Antibody variants against ribosome-binding factor A

The starting design is an antibody Fv seated on an acidic stretch of Prochlorococcus marinus ribosome-binding factor A, with its light chain also reaching a neighbouring helix. All structures and binding changes here are computed, not measured.

Target: MPNNFRLAKVSSLLKKEITLILQNDLENDLIRDYFVNISKIDLSGDLQHCKIYITSTAKETVRKEIVANLNTAKSFIRNNLGKRIEMRRVPEIIFKEDIVLDKGLSVLKLLDELKNKHQDKNYEDKDANS

Starting design: VH: QVQLQESGPGLVKPSETLSLTCTVSGFSVSNHYYHWVRQAPGKGLEWLGVITPSLRPNYNTPFTSRLTISVDTSKNQFSLKLSSVTAADTAVYYCARHETANSTHWGQGTLVTVSS VL: EIVLTQSPDFQSVTPKEKVTITCRASQSVSLVLHWYQQKPDQSPKLLIKHASALLSGIPSRFSGSGSGTDFTLTINSLEAEDAATYYCQQNLLNQRTFGQGTKLEIK

Backbone model:
Amino acid sequence: MPNNFRLAKVSSLLKKEITLILQNDLENDLIRDYFVNISKIDLSGDLQHCKIYITSTAKETVRKEIVANLNTAKSFIRNNLGKRIEMRRVPEIIFKEDIVLDKGLSVLKLLDELKNKHQDKNYEDKDANS
Amino acid sequence: QVQLQESGPGLVKPSETLSLTCTVSGFSVSNHYYHWVRQAPGKGLEWLGVITPSLRPNYNTPFTSRLTISVDTSKNQFSLKLSSVTAADTAVYYCARHETANSTHWGQGTLVTVSS
Amino acid sequence: EIVLTQSPDFQSVTPKEKVTITCRASQSVSLVLHWYQQKPDQSPKLLIKHASALLSGIPSRFSGSGSGTDFTLTINSLEAEDAATYYCQQNLLNQRTFGQGTKLEIK
Repeated sequence: MPNNFRLAKVSSLLKKEITLILQNDLENDLIRDYFVNISKIDLSGDLQHCKIYITSTAKETVRKEIVANLNTAKSFIRNNLGKRIEMRRVPEIIFKEDIVLDKGLSVLKLLDELKNKHQDKNYEDKDANS
Repeated sequence: QVQLQESGPGLVKPSETLSLTCTVSGFSVSNHYYHWVRQAPGKGLEWLGVITPSLRPNYNTPFTSRLTISVDTSKNQFSLKLSSVTAADTAVYYCARHETANSTHWGQGTLVTVSS
Repeated sequence: EIVLTQSPDFQSVTPKEKVTITCRASQSVSLVLHWYQQKPDQSPKLLIKHASALLSGIPSRFSGSGSGTDFTLTINSLEAEDAATYYCQQNLLNQRTFGQGTKLEIK
């Protein structure tokens, strides 16, 4: 019987273990070369379905291919997850793009590029001592 | 600088075990993906397998029953063992490290001949 | 198993010509397709990753295109040092495979 506390514990465990699988066991060069990260997990109340939201350093078209590649590897990831955690039934997983976070990171990158180009934005790094 | 160097016997008898070592220098062997690739004389490249940062090997399917890849962190090496060899296993054997997006490091390769 | 079929197997070419090598996958490999160059008695050298991303230090005369099942390596103005065997390679499903190779020779 799921509740908010148990749901949060299982979600945190899944996020941790799936992150380790992506970092240390998955051999897809697209995923590995673009620094894929899990931004959030949405686990259903019955613990049977898990949505995994990801971000990466890739541009939009490559980001969609990364998500497709991760979903092609679902069986491999679920198998490894079953070896790492003690659950009677590993949830079905699906990877999704975290569109909101990726857009925010793109805006920050653009602002950083504008800052470097103008250089007048370095006014307080040391003097601000605030 | 990361450098990889293959070593091992150049001649192996049929039905015996081919054993090669790749020595890693300039960096720790830990926490990287290391590959073995071979090339029969006059033929194309054939991927044999990889050992992952979690020290779990993943083998090319036809080799699953004969191939062992392992790491020795104390010697900064990883190794290949291929059992029950035949003349078809005669090849140049390469070790390789997959780096970030901009590079892959390869050893120079070592020829292993399977012959009585 | 994902099979990569290159075309042609062999090509004798004149310097300064444009050369096109194709690689066809038996099922989609997305963008996870790489091109290697191998000169005689040398280790393979990665030229292009993810279908079209040229590695640092590789001459701009090399380019790649495609996605899914059909990929192309192009050398816009062949130079003598480009005589080599070229391989495509994929790693979509934790099983790396190479194409059979395309050997380029200079006329």

Numbering is sequential along each chain. Antibody residues are marked heavy or light, and all others are the target's. Heavy Tyr33 hydrogen-bonds to the backbone of Gln23, Asp25 and Leu26, while heavy Arg56, light Arg96 and light Lys49 form salt bridges with Asp25, Asp29 and Asp33 respectively. Each mutant is made from, and compared with, the incumbent, the best design so far.

The first mutant combines heavy Y33L, at that backbone-binding tyrosine, with light S30R and L93Q. Light Ser30 hydrogen-bonds to Glu65 and Asn69, and light Leu93 rests against Thr72. The mutant is predicted to bind more weakly. Light Arg30 pairs with Glu65, but light Gln93 has no steady partner and heavy Leu33 loses the backbone bonds, a likely cost.

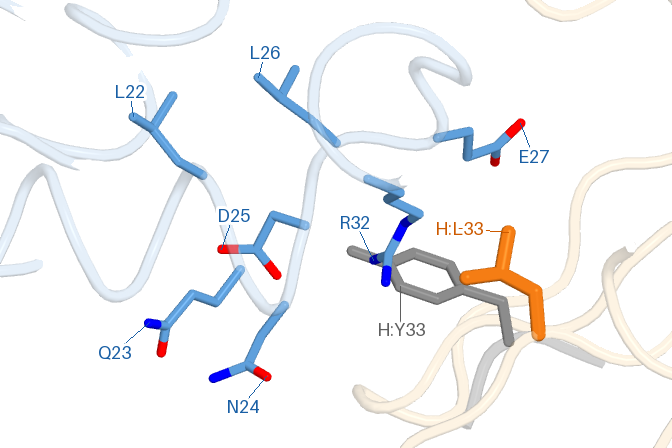
Heavy Y33L near Gln23, Asp25 and Leu26, with the old side chain gray, the new orange and the target's residues blue. Dashes in these pictures mark polar contacts in a single prediction; only those that persist from model to model count as bonds in the text.

Heavy T52Y and S54K replace residues bonded to the Asn24 backbone and Asp25, while light N91L changes one that grazes Glu27 through Asp29. This set is predicted to impair binding. Light Leu91 meets Glu27, but both bonds disappear, as do heavy Tyr33's backbone bonds. The larger side chains may unseat the target loop.

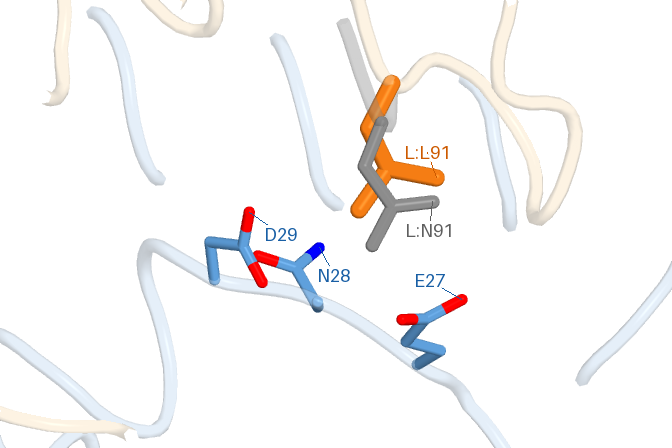
Light N91L beside Glu27, Asn28 and Asp29.

Heavy R56D reverses the charge paired with Asp25, light S30I replaces the serine bonded to Glu65 and Asn69, and light V32F enlarges a residue touching Leu30. A far weaker binder is expected. Both new light residues lie against Asn69 without hydrogen-bonding, and heavy Asp56 sits near Asp25, which probably repels it.

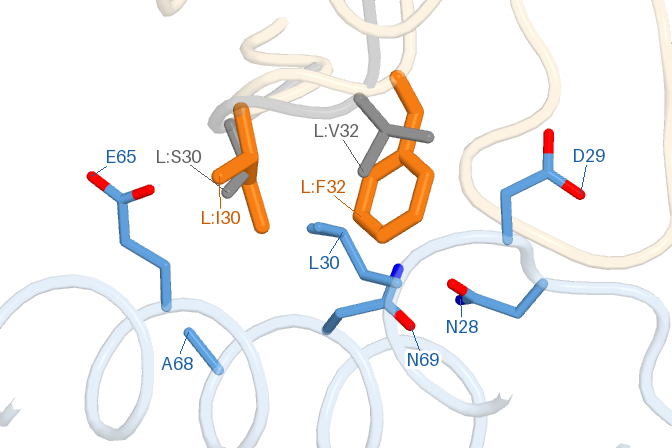
Light V32F and S30I with Asn28, Leu30, Glu65 and Asn69.

Light N94R and R96D move a positive charge along CDR-L3, where light Asn94 bonds to the Glu27 backbone and light Arg96 pairs with Asp29. Predicted binding is about unchanged, and the incumbent stays. Light Arg94 pairs with Glu27 and touches Phe76, perhaps offsetting the lost bonds.

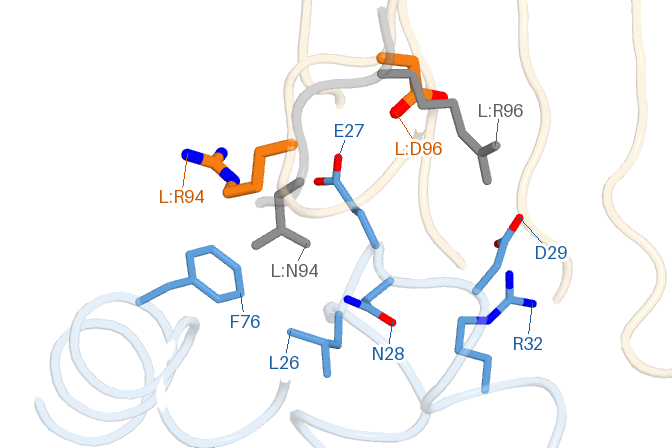
Light N94R and R96D near Glu27, Asp29 and Phe76.

Heavy H98N changes a histidine in marginal contact with the target, alongside light S30Y and L31R at residues touching Glu65. The combination is predicted to bind more weakly. Heavy Asn98 bonds to Glu27, light Arg31 pairs with Glu65, and light Tyr30 lies along the helix. Losing light Ser30's hydrogen bonds and heavy Tyr33's bond to Asp25 may outweigh these gains.

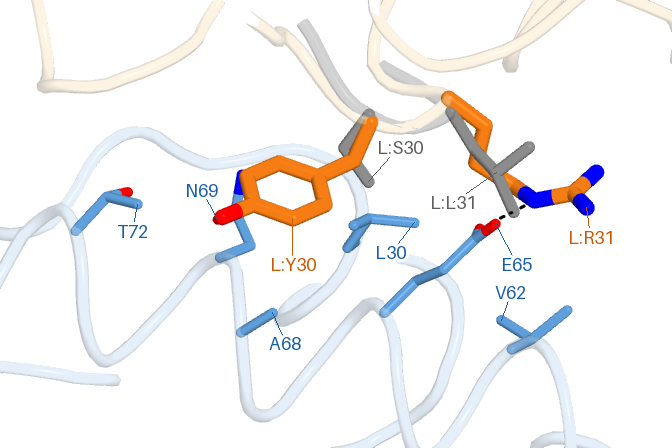
Light S30Y and L31R with Val62, Glu65, Asn69 and Thr72.

Heavy E99D shortens a residue grazing Asp33, while light V32N and L93N replace hydrophobic contacts with Leu30 and Thr72. This mutant is predicted to bind more tightly and becomes the incumbent. Light Asn32 hydrogen-bonds to Asn28 and Asn69, the heavy Asp99 backbone bonds to Arg32, and light Asn93 hardly reaches Thr72. An amide linking the target's loop and helix plausibly helps, though no replacement is tested alone.

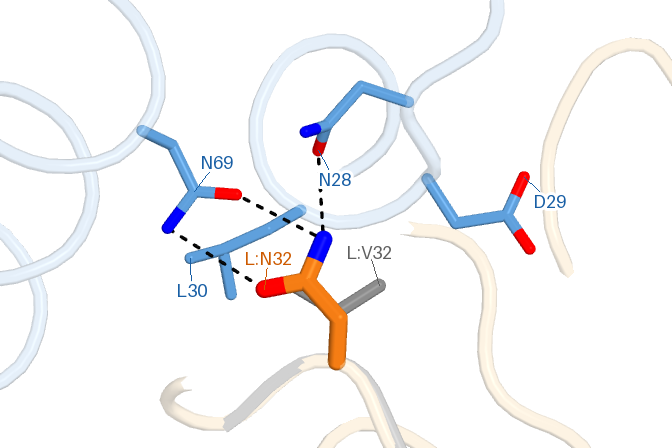
Light V32N among Asn28, Leu30 and Asn69.

Heavy Y33F, R56N and A101G alter residues that bond to the target backbone, pair with Asp25 and make a main-chain bond to Asp33, respectively. The result is expected to be a weaker binder. Heavy Gly101 keeps its bond and heavy Asn56 hydrogen-bonds to Asp25, but heavy Phe33 merely rests against Glu27 and Arg32. Its missing hydroxyl is a likely cause.

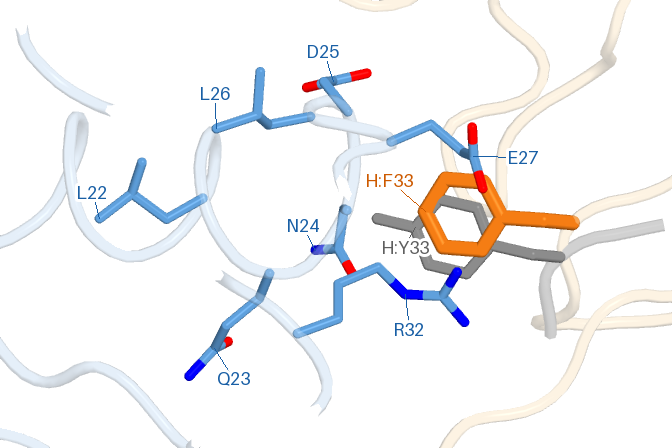
Heavy Y33F beside Gln23, Asp25, Glu27 and Arg32.

Heavy H98I removes a histidine now bonded to Asp29, and light A53E changes a residue without a steady partner. The pair is predicted to improve binding slightly and is carried forward. Heavy Ile98 only brushes Arg32, but light Glu53 bonds to Tyr34 and heavy Thr100 engages Asp29 and Asp33, which may more than repay the loss.

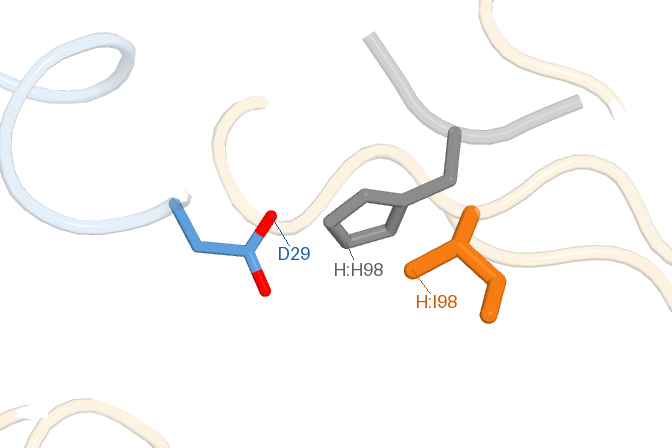
Heavy H98I near Asp29.

Heavy A101G with light E53T and N94S changes residues bonded to Asp33, Tyr34 and the Glu27 backbone, respectively. The mutant is predicted to bind far more weakly. Heavy Gly101 preserves its main-chain bond, whereas both light positions lose their bonds and light Ser94 no longer reaches Phe76. The light replacements seem the likelier cause.

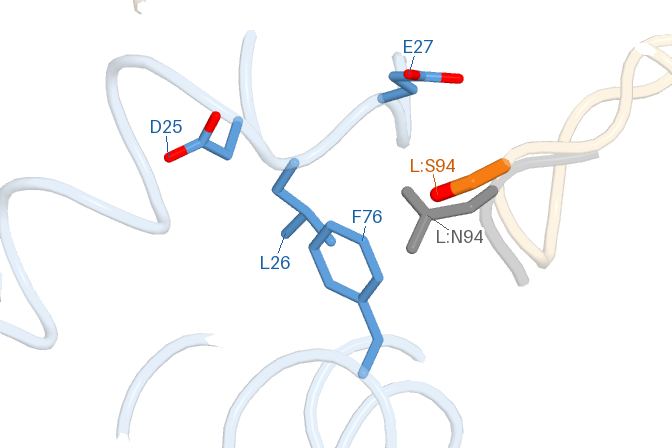
Light N94S with Glu27 and Phe76.

Heavy A101K, at the Asp33 contact, accompanies light N94I and R96K. Light Asn94 touches Glu27 and Phe76, and light Arg96 pairs with Glu27 and Asp29. Little change in binding is predicted, so the incumbent remains. Light Ile94 contacts Glu27 and Phe76, while light Lys96 lacks the salt bridges but bonds to the Glu27 backbone, possibly standing in for the asparagine.

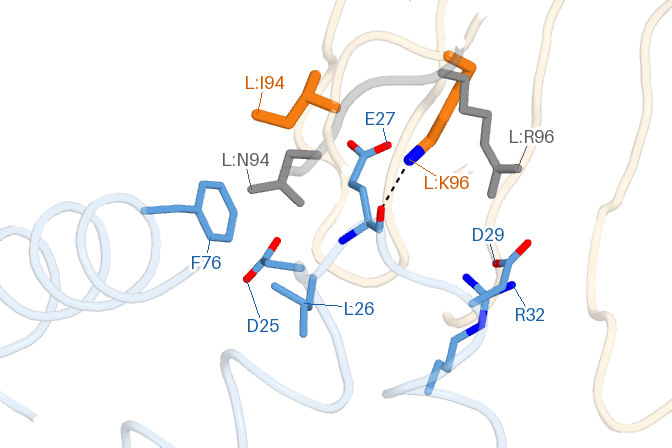
Light N94I and R96K around Glu27, Asp29 and Phe76.

Heavy A101H and light K49Y change partners of Asp33, while light N91R replaces an amide bonded to the Glu27 and Asp29 backbone. Together they are predicted to impair binding greatly. Heavy His101 adds a bond to Asp33 and light Arg91 pairs with Asp29, apparently a poor exchange for the amide's backbone bonds and light Lys49's salt bridge.

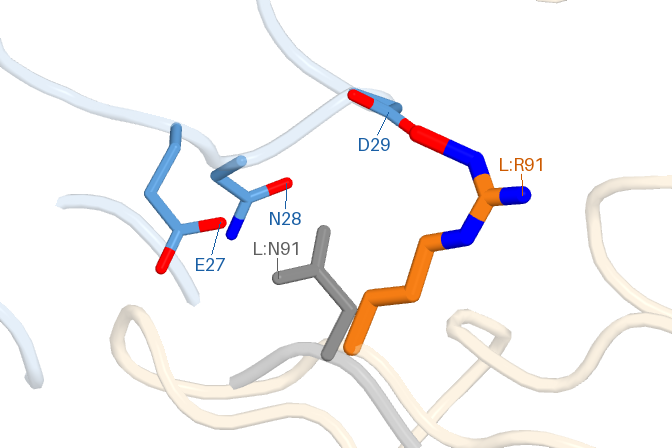
Light N91R beside Glu27, Asn28 and Asp29.

Heavy T52N and A101I alter residues bonded to the Asn24 backbone and Asp33, and light L54S changes one with no steady contact. Binding is expected to stay about level, and none is kept. Heavy Asn52 retains the backbone bond and adds one to Asp25, suggesting that another small polar residue fits. Heavy Ile101 loses its bond but touches Asp33 and Phe35.

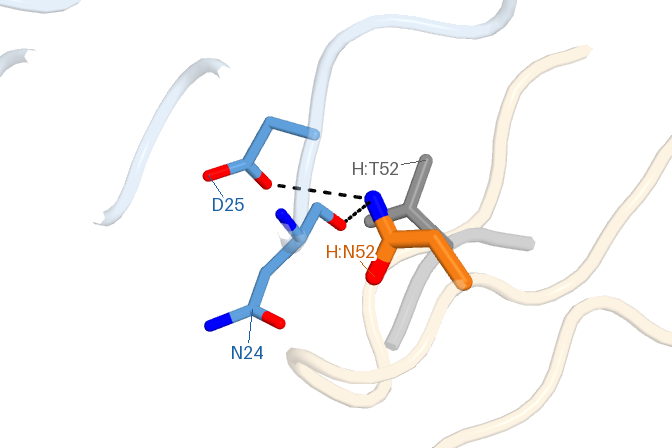
Heavy T52N with Asn24 and Asp25.

Heavy Y33D and R56M replace the backbone-binding tyrosine and Asp25's salt-bridge partner, while light H34K replaces a histidine bonded to Asp29. This is expected to be a much weaker binder. Heavy Asp33 pairs with the target's Arg32, light Lys34 pairs with Asp29, and heavy Met56 touches Asn80. New charge pairs apparently cannot substitute for the tyrosine's ring and hydroxyl.

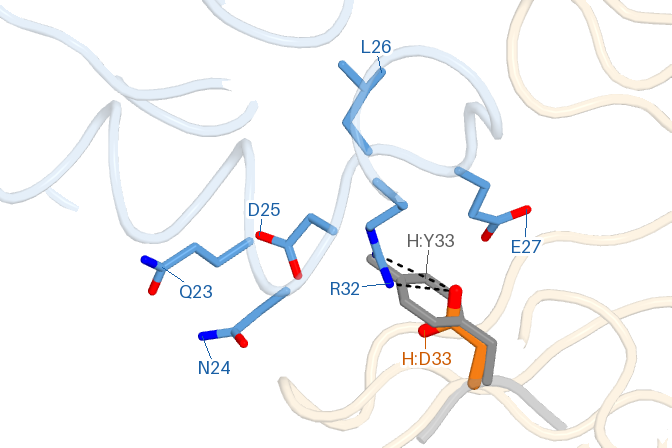
Heavy Y33D near Gln23, Asp25, Leu26 and Arg32.

Heavy R56T, N58Y and A101G change residues that pair with Asp25, graze Glu27 and bond to Asp33, respectively. Predicted to bind slightly more tightly, this mutant becomes the incumbent. Heavy Thr56 has no steady contact, but heavy Tyr58 meets Phe76, and light Asn93 now bonds to Asn28 and Thr72. These gains may compensate for the salt bridge.

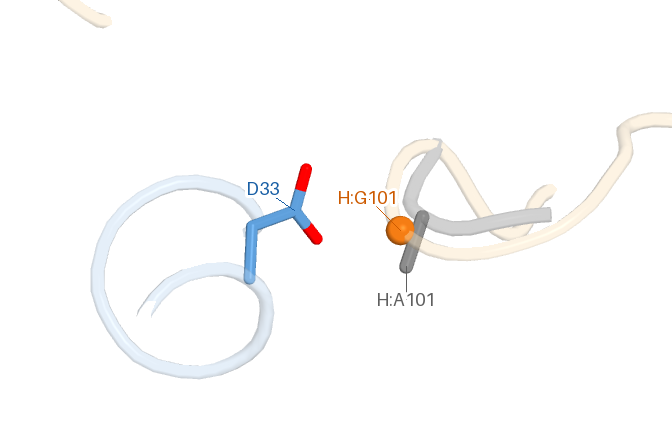
Heavy A101G beside the target's Asp33.

Heavy Y33F removes the backbone-binding hydroxyl, light E53T changes Tyr34's partner, and light N93Q lengthens the amide bonded to Asn28 and Thr72. The replacements are predicted to impair binding. Heavy Phe33 keeps most ring contacts and light Gln93 reaches the Thr72 backbone, but the hydroxyl's bonds and those to Tyr34 and Asn28 vanish. Packing alone seems insufficient here.

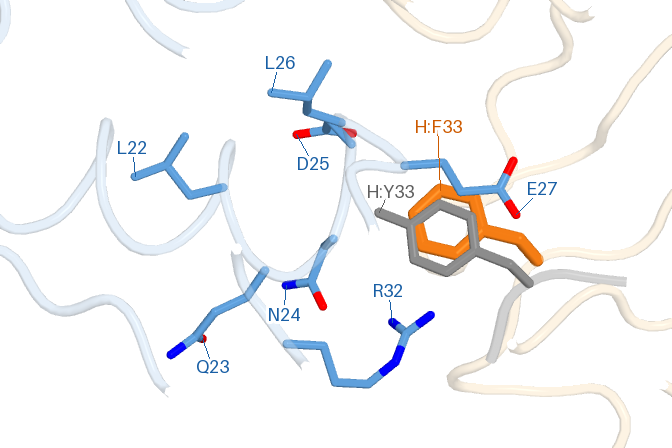
Heavy Y33F with Gln23, Asp25, Leu26 and Glu27.

Light N93Q and N94S change adjacent amides, the first bonded to Asn28 and Thr72, the second to the Asp25 and Glu27 backbone. A weaker binder is expected. Both new residues make only glancing contact, suggesting that asparagine's reach suits this site.

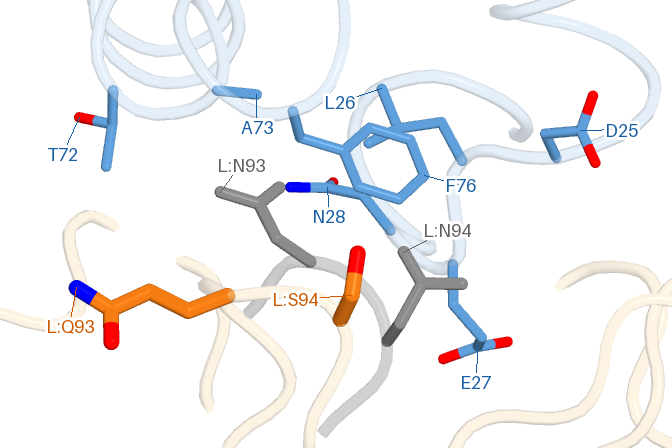
Light N93Q and N94S near Glu27, Asn28, Thr72 and Phe76.

Heavy G101H adds a side chain beside Asp33. With it, light S30I and N91S replace residues bonded to Glu65 and Asn69, and to the Glu27 and Asp29 backbone. The mutant is predicted to bind more weakly. Heavy His101 gains contacts with Phe35 and Tyr123, but both light positions lose their hydrogen bonds, which probably matters more.

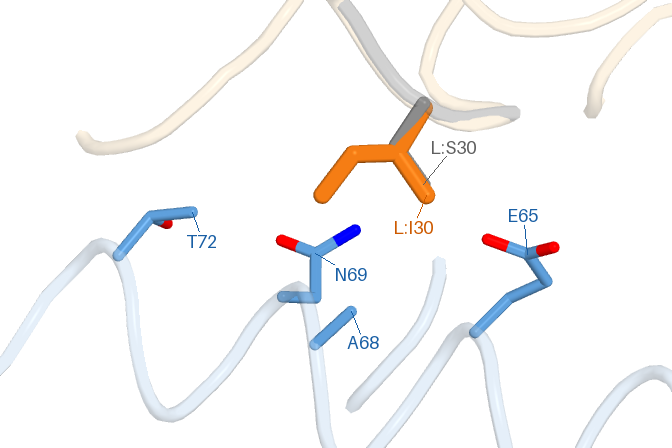
Light S30I near Glu65, Ala68 and Asn69, with the old binder overlaid on the new pose.

Heavy I98E and G101I replace an isoleucine grazing Glu27 and Arg32 and the glycine bonded to Asp33. The pair is predicted to impair binding. Heavy Glu98 forms a salt bridge with Arg32 but lies near Glu27 and Asp29, where repulsion is likely. Heavy Ile101 trades the Asp33 bond for contact with Phe35.

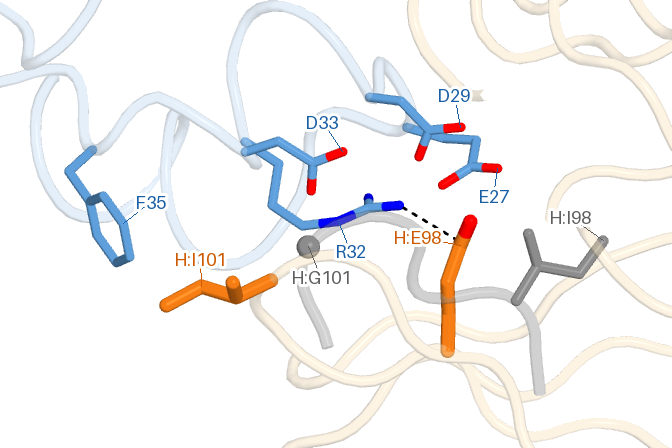
Heavy I98E and G101I among Glu27, Asp29, Arg32, Asp33 and Phe35.

The best design overall carries heavy R56T, N58Y, H98I, E99D and A101G with light V32N, A53E and L93N. It is predicted to bind far more tightly than the start, through a confidently modelled interface.

Final design: VH: QVQLQESGPGLVKPSETLSLTCTVSGFSVSNHYYHWVRQAPGKGLEWLGVITPSLTPYYNTPFTSRLTISVDTSKNQFSLKLSSVTAADTAVYYCARIDTGNSTHWGQGTLVTVSS VL: EIVLTQSPDFQSVTPKEKVTITCRASQSVSLNLHWYQQKPDQSPKLLIKHASELLSGIPSRFSGSGSGTDFTLTINSLEAEDAATYYCQQNLNNQRTFGQGTKLEIK

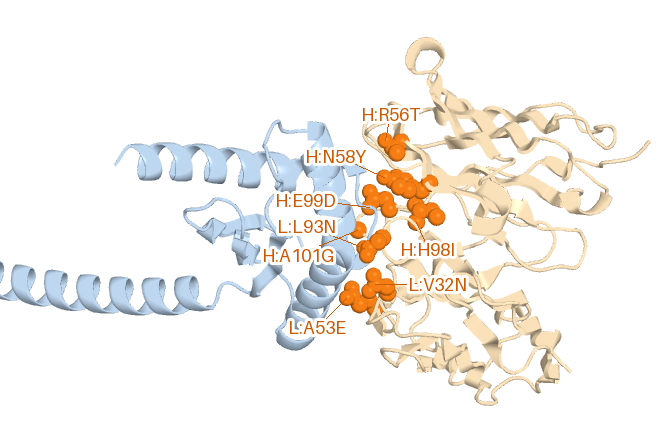
The final complex, with the target pale blue, the binder pale orange and side chains that differ from the start as orange spheres.

Against this target, the predictions favor hydrogen bonds to the exposed backbone from Gln23 to Asp29. Tyrosine at heavy 33, small polar residues at heavy 52 and 54, and asparagines at light 91 and 94 supply them. Serine at light 30 and asparagines at light 32 and 93 hold the neighbouring helix, while tyrosine at heavy 58 meets Phe76 and glutamate at light 53 bonds to Tyr34. Light Lys49 and light Arg96 complement the acidic side chains, although the arginine can be exchanged when light 94 changes with it.

The predictions disfavor acids at heavy 56 or 98, close to the target's own carboxylates, bulky residues at light 30, and giving up heavy Tyr33 or light Asn91 for hydrophobic contact or a new salt bridge. Because every mutant combines replacements, these preferences for individual positions remain inferences.